Student: The target is a polyketide cyclase/dehydrase from Pseudomonadota.

Target sequence: MLAFPVGCSRAKLAFRNPRLLRQQGKIMWTHEESIETSAAPARIWQLFADVQGWKKWNKGIDNIQIHGPFSDGTTFTMQPPGEDVFTTTLIDVRENQGFTDETIIDGTRVLVHHKIVPLASGGSKIIYSTEITGPAAADFGPMVTADFPDVLSALKNIAELS

Starting nanobody sequence: EVQLVESGGGLVQPGRSLTLSCAASGFTIGNHPMGWYRQAPGKQRELVAAIKAGSTIYADSVKGRFTISRDNAKNSIYLQMNSLRPEDTALYYCALIAMIPHDPRPNLKLYWGQGTQVTVSS

Predicted complex (target, then binder):
Amino acid sequence: MLAFPVGCSRAKLAFRNPRLLRQQGKIMWTHEESIETSAAPARIWQLFADVQGWKKWNKGIDNIQIHGPFSDGTTFTMQPPGEDVFTTTLIDVRENQGFTDETIIDGTRVLVHHKIVPLASGGSKIIYSTEITGPAAADFGPMVTADFPDVLSALKNIAELS
Amino acid sequence: EVQLVESGGGLVQPGRSLTLSCAASGFTIGNHPMGWYRQAPGKQRELVAAIKAGSTIYADSVKGRFTISRDNAKNSIYLQMNSLRPEDTALYYCALIAMIPHDPRPNLKLYWGQGTQVTVSS
């Protein structure tokens, strides 16, 4: 399918040219949230790589199981509180830099990028960004990303305790 | 069969309040992602508010005036709309992301209600 550069403004226009977003029924929705922490990149990575530990700080997870190493192509199943279990795939795992997961919702592709950016202070900027491609992208986006600020805040809090 | 039924719309004067309700049947909403969207004539459907577990977000145009909430005992979400303006005039839709019943493969599906009309006019 068509590859589009990503780098538009925060929550709305993925390519800085909105007229290109609606070509041939293709819809792209993007969103980004970030938080800064005094915790070093390696500490954030440790928390990312400990998939079983995510439920300790991410209230959006009752149960989670990774089906292999924390690397490209590995799947994990996740059960949010009061929801059914769904499966997602790791597709861009880069030690100390971040990872991406991929989920298919009703034929719509959802990518969530989790990036770690070192700060001059020795801390980190943590960025969660989303790319959703498909006919229902704008309809899924707000609902699936609604908890990003709270999740990022919780990650900051646990990272700074240890 | 999953159904979402919105109610509470109507004609109101600017500055007044309305409460929209969305009752789900055929599915227990739990903490599933849900939201309110709206579509004014000639415009694209847009987010108004979303809730995922206890987390909420709002469109900039409604922050401070609208509040989304969830009542699991009534299997419903609500939208409290205060200080209504003419530009809030739209068909308001409830939406839910949930698993497709009786499908062993993936996956999550987006469900919509039929909408309830809100008209803000003197």

Every structure and binding outcome discussed here is computed rather than measured.

In the binder, S55 touches target D147 and hydrogen-bonds to D150, while L108 lies against target I105 and makes a backbone hydrogen bond with D106. Is the S55T/L108I variant predicted to be the better binder?

Tutor: No, it is predicted to be far worse, with no reliable placement on the target. Both new side chains branch close to the backbone, which may spoil the fit, but their effects can't be separated. The starting design remains the running best.

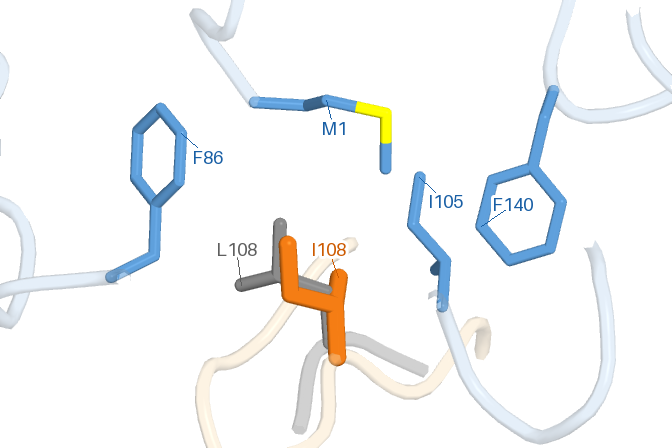
L108I near target F86, I105 and F140, with the old side chain gray, the new one orange and target residues blue. Throughout, dashed lines are the polar contacts of just the one model drawn; some don't hold up in repeat predictions, and the text doesn't count them.

Student: Binder I57, in CDR2, rests on target P142 and A146, and S55 meets the target's aspartates. With S55D/I57L, what would you anticipate?

Tutor: A decline in predicted binding. The pose shifts, though L57 keeps the same partners. D55 forms a salt bridge with target K59 but sits close to D147 and D150, so repulsion may contribute.

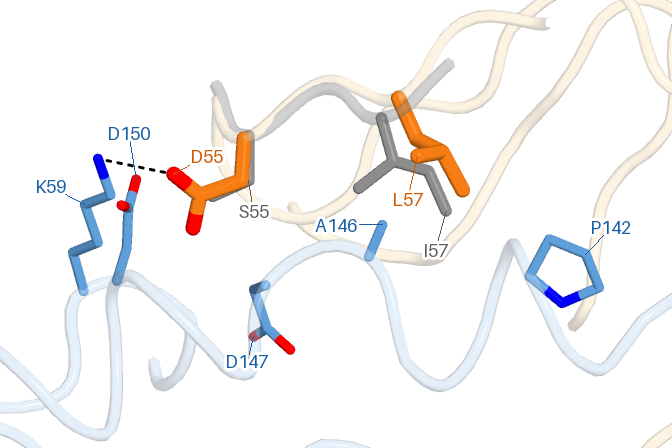
S55D/I57L with target K59, P142, A146, D147 and D150.

Student: Binder N107, in CDR3, has no consistent contact with the target. Might N107E be expected to bind more poorly?

Tutor: No, it should bind better, and N107E joins the running best. The glutamate only grazes target I105, and binder M99 loses contact with target D84, so the contacts don't explain the gain.

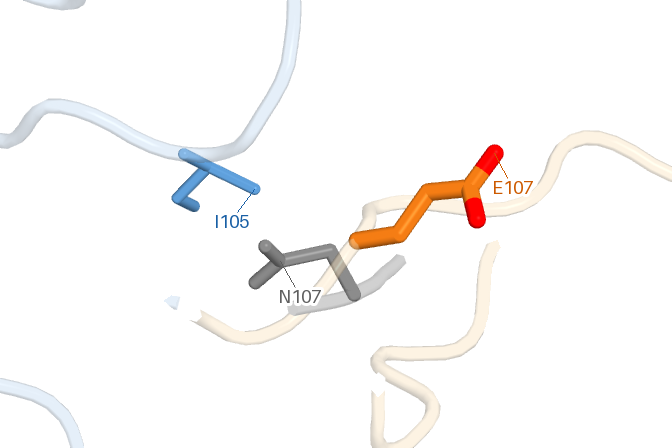
N107E beside target I105, with the old binder laid onto the new pose.

Student: Suppose that lightly engaged E107 changes together with S55, the partner of target D150. Would you call S55T/E107D stronger or weaker?

Tutor: Much weaker, by prediction. T55 still touches target D147 but lacks the hydrogen bond to D150, and D107 puts its negative charge against target D106. Either could be costly.

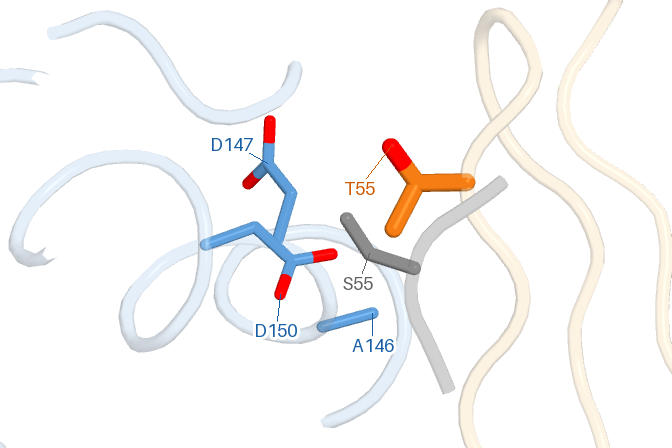
S55T with target A146, D147 and D150.

Student: Binder K52, in CDR2, forms a salt bridge with target D147 and a hydrogen bond to the backbone of V144. Is K52H predicted to be better?

Tutor: No, it is predicted to be far worse, and no dependable pose emerges. Histidine is shorter and mostly uncharged, so it probably can't replace lysine's long reach and positive tip.

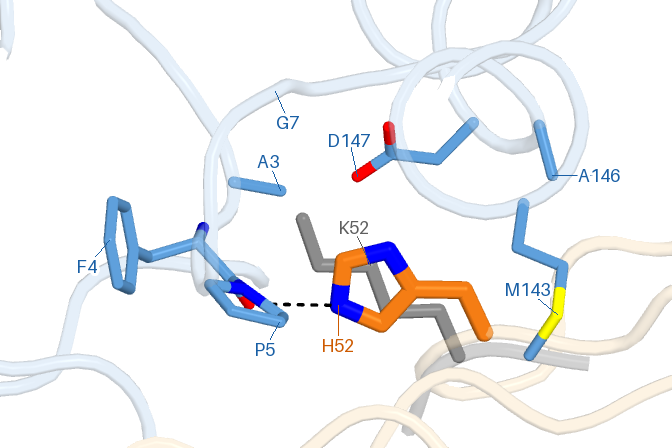
K52H amid target A3, F4, M143, A146 and D147.

Student: In the binder's CDR3, A98 just brushes target E83, and P101 does the same with target D84. What would you anticipate from A98V/P101E?

Tutor: A large predicted decline. V98 makes no lasting contact, and E101 only skims target D84, V85 and F86. Losing proline's rigidity, adding acid near an aspartate or crowding the loop with valine could each matter, but the contacts don't settle it.

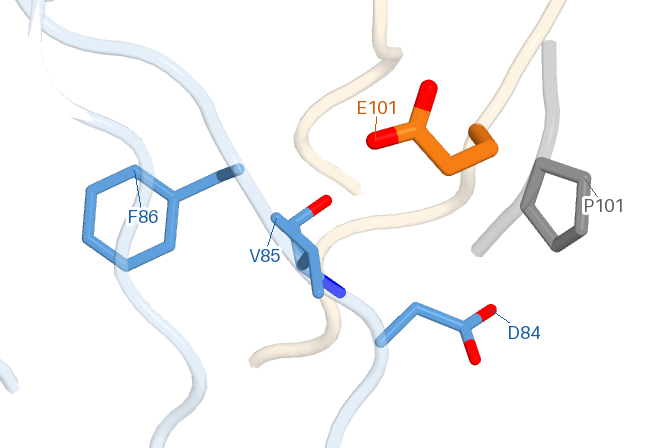
P101E near target D84, V85 and F86.

Student: Binder I51 makes no regular target contact, while L108 now lies against target I105 and F140. Might I51V/L108V bind more poorly?

Tutor: Yes, poorer binding is expected. V51 stays off the target, and V108 keeps leucine's partners. The shorter side chain may fill that hydrophobic patch less well, although I51V could also contribute.

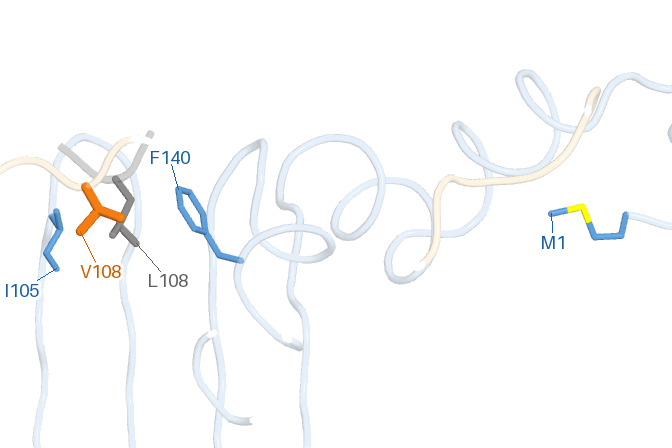
L108V with target M1, I105 and F140.

Student: If only that noncontacting CDR2 residue changes, as I51W, is the binder stronger or weaker?

Tutor: Neither; the prediction is comparable, and the running best keeps I51. W51 doesn't engage the target either, which may be why its bulk is tolerated. Elsewhere, binder M99 picks up target E83, while binder P33 lets go of target M143.

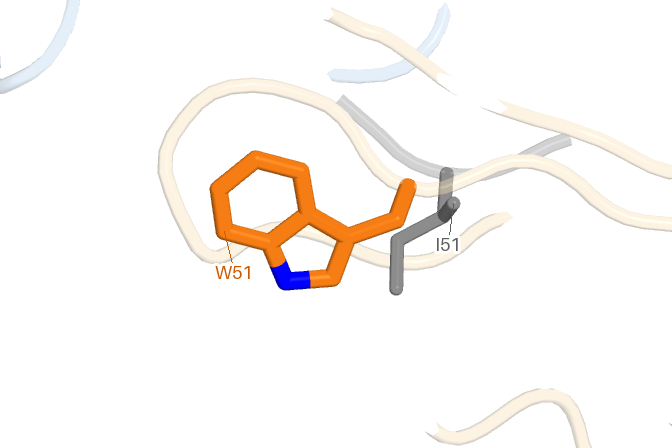
I51W, with no target residue close enough to draw.

Student: Binder N31, in CDR1, touches target P81. Is N31F predicted to be the better binder?

Tutor: No, it is predicted to be comparable, so N31 stays. Phenylalanine meets the same proline, and its larger hydrophobic surface apparently adds little.

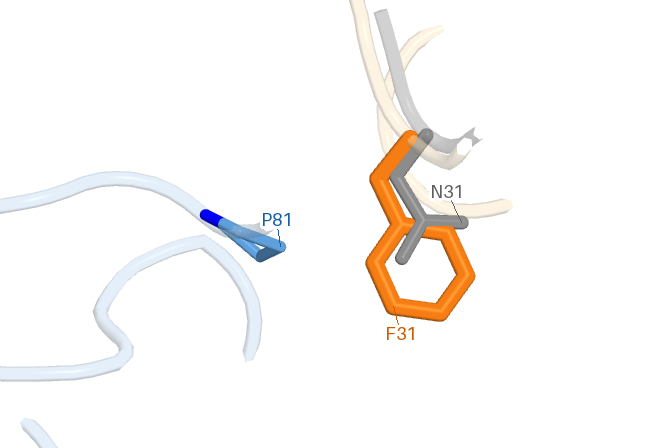
N31F beside target P81.

Student: Returning to binder L108, against target I105 and F140, what would you anticipate from L108Y?

Tutor: A decline in modelled binding. Y108 keeps target I105 but trades F140 for F4, and binder S55 loses its packing against target D150. Leucine's shape seems to suit this patch better than a large ring with a polar tip.

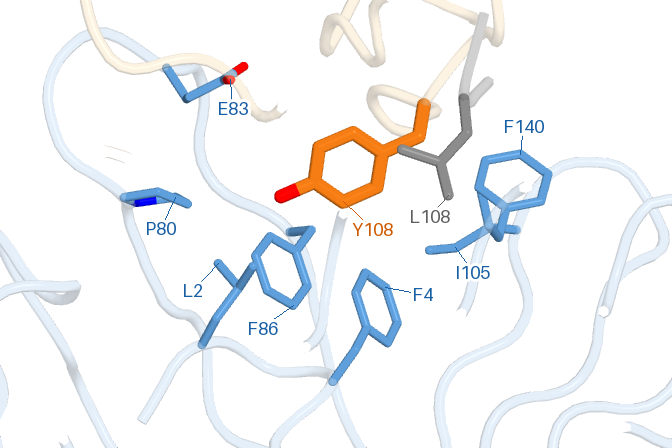
L108Y among target F4, F86, I105 and F140.

Student: Might K52Y, replacing the binder lysine that holds target V144 and D147, bind more poorly?

Tutor: Yes, much poorer binding is expected. Tyrosine leans on target F4, and the salt bridge and backbone hydrogen bond are gone. Together with histidine, this suggests the site needs a flexible, positively charged side chain.

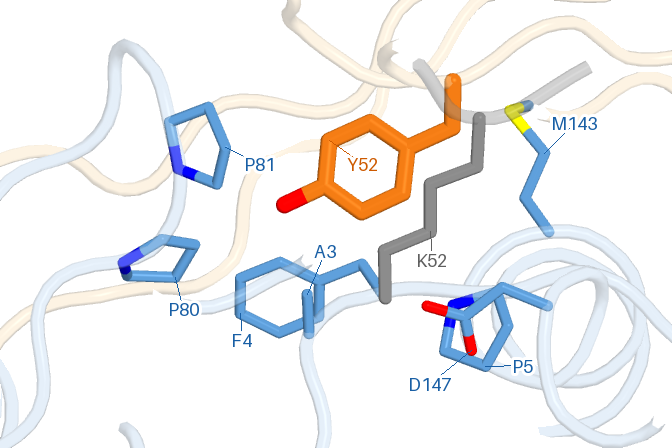
K52Y with target A3, F4, M143 and D147.

Student: Binder L110, in CDR3, sits against target D139 and F140. Would L110V be stronger or weaker?

Tutor: Weaker, according to the prediction. Valine retains target F140 but loses D139, probably because it is too short to span both.

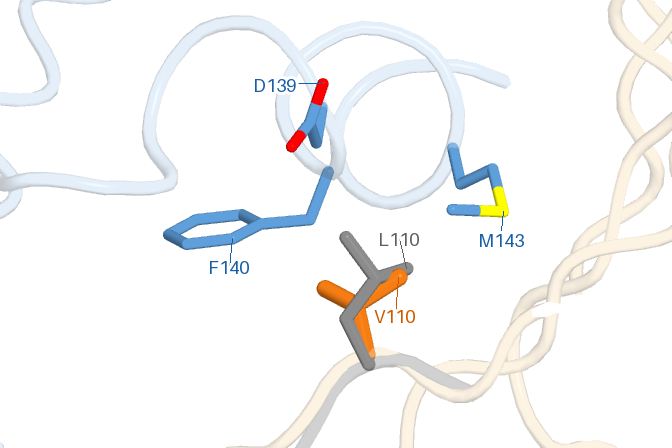
L110V with target D139, F140 and M143.

Student: What about changing binder S55 alone, where it meets target D147 and hydrogen-bonds to D150? Is S55N predicted to be better?

Tutor: No, it is predicted to be far worse. Yet N55 keeps those partners and the hydrogen bond, and binder M99 regains target D84. The contacts don't account for the drop; perhaps the larger side chain is hard to accommodate.

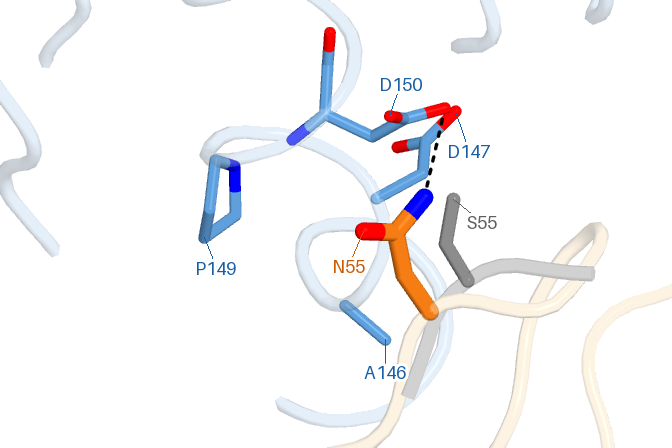
S55N near target A146, D147, P149 and D150.

Student: That serine's partners, target D147 and D150, are both acidic. What would you anticipate from S55K?

Tutor: A steep predicted decline. Despite its complementary charge, K55 finds no stable contact. The pose shifts, binder H32 and P33 lose target E83 and M143 respectively, and binder K52 loses its hydrogen bond to target V144. Small size seems to matter more than charge at position 55.

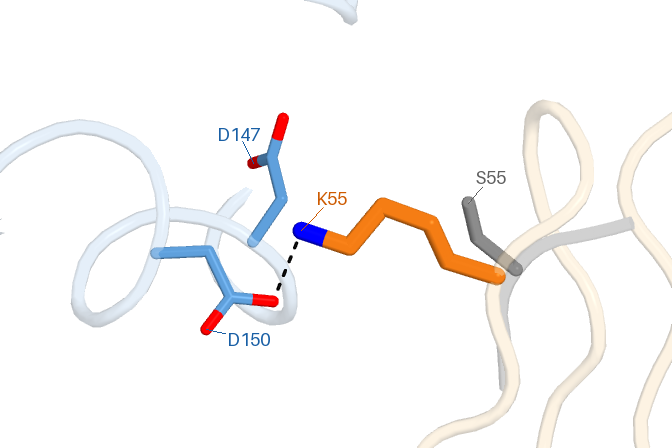
S55K near target D147 and D150, with the old binder laid onto the new pose.

Student: Binder P106, in CDR3, makes only glancing contact with target I105 and D106. Might P106G be expected to bind more poorly?

Tutor: No, it should bind better, and the running best now carries P106G/N107E. The pose shifts, and G106 makes a backbone-to-backbone hydrogen bond with target T87. Binder I97 gains target I105, binder M99 gains target P80, and binder H102 hydrogen-bonds through its backbone to target D84. Some packing is lost, including binder L108 against target F140. Glycine offers flexibility and a backbone NH that proline lacks, which may let the loop settle along the target's strand.

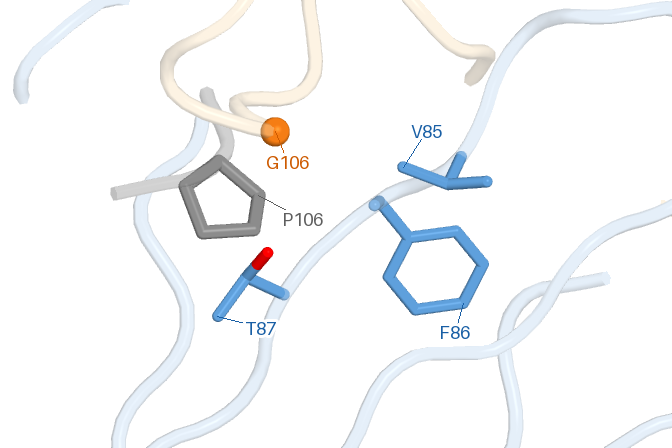
P106G beside target V85, F86 and T87, with the old binder laid onto the new pose.

Student: Binder I57 still rests on target P142 and A146. Would you call I57K stronger or weaker?

Tutor: Stronger, as modelled, so it is carried forward. K57 gives up target P142 but keeps A146, reaches V6 and hydrogen-bonds to T145. Binder F27 also gains target E83. Lysine's long stem probably preserves some packing while its tip adds a polar contact.

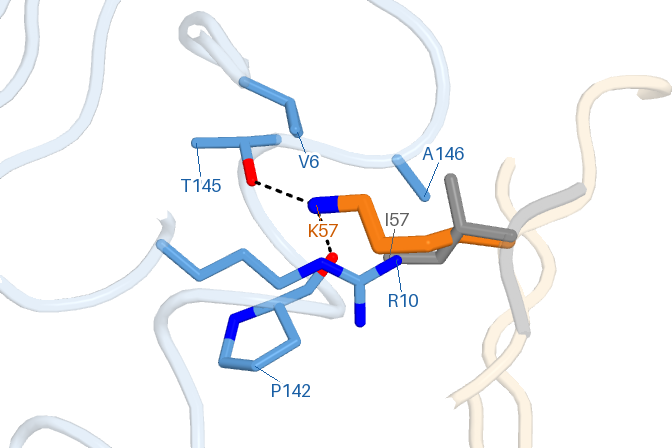
I57K with target V6, P142, T145 and A146.

Student: Binder S55 touches target D147 and hydrogen-bonds to D150, and binder G106 pairs with the backbone of target T87. Is S55N/G106Q predicted to be better?

Tutor: No, it is predicted to be far worse. The pose shifts and both hydrogen bonds disappear: N55 merely lies against the aspartates, and Q106 grazes target F86 and T87. S55N is already harmful alone, so glutamine's share is uncertain.

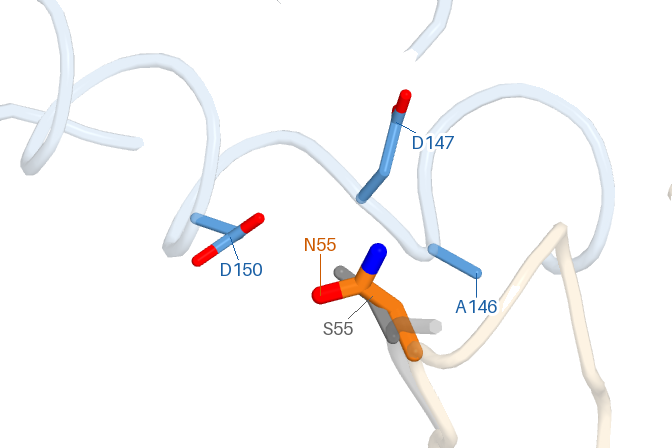
S55N beside target A146, D147 and D150.

Student: Binder F27, in CDR1, touches target E83, and binder M99, in CDR3, touches target P80, E83, D84 and F86. What would you anticipate from F27V/M99P?

Tutor: An improvement in predicted binding, and both changes enter the running best. V27 has no persistent target contact, while P99 lies along target D84, V85 and F86. Proline may steady the loop against that strand, but neither change can be credited alone.

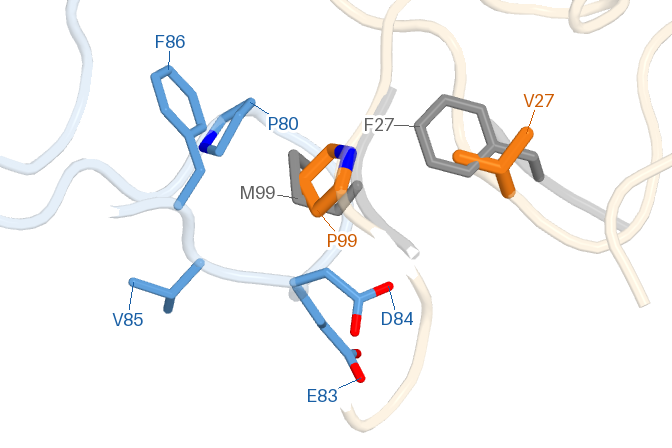
F27V/M99P with target P80, E83, D84, V85 and F86.

Student: Which design is best overall?

Tutor: The one carrying F27V/I57K/M99P/P106G/N107E. It is predicted to bind far better than the start, and its modelled interface is confident.

Final sequence: EVQLVESGGGLVQPGRSLTLSCAASGVTIGNHPMGWYRQAPGKQRELVAAIKAGSTKYADSVKGRFTISRDNAKNSIYLQMNSLRPEDTALYYCALIAPIPHDPRGELKLYWGQGTQVTVSS

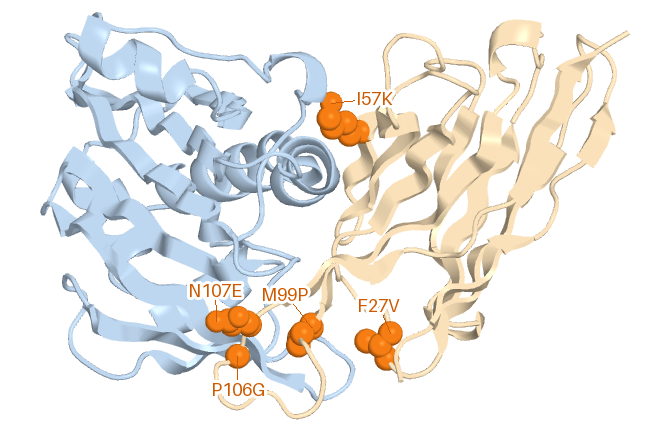
The whole final complex, with the target pale blue, the binder pale orange and side chains that differ from the start as orange spheres.

Student: What does this target want from a binder?

Tutor: Along the target's helical surface, the predictions favor a long, positive side chain at binder position 52, where lysine meets target D147 and the backbone of V144. They favor a small hydrogen-bonding serine at binder 55, facing target D150. Lysine also outperforms isoleucine at binder 57, although in the final model it retains only target A146.

The hydrophobic middle has binder P33, A50, A95 and I97 around target M143. From the binder's framework, Y37, R45 and W112 engage target D139, with R45 forming a salt bridge. No variant changes these residues, so their importance is inferred from contacts alone.

In CDR3, the predictions favor leucine at binder 108, against target F86, T103 and I105, and at binder 110, against target D139 and F140. They also favor a loop that can hydrogen-bond through its backbone, with binder G106 pairing with target T87 and binder L108 with target I104 and D106. Binder E107 helps for unclear reasons, and P99 is supported only together with V27.

In the binder, they argue against aromatic rings at 52, anything larger than serine at 55, tyrosine at 108 and a shorter side chain at 110. Extra bulk at 31 or 51 brings no predicted benefit.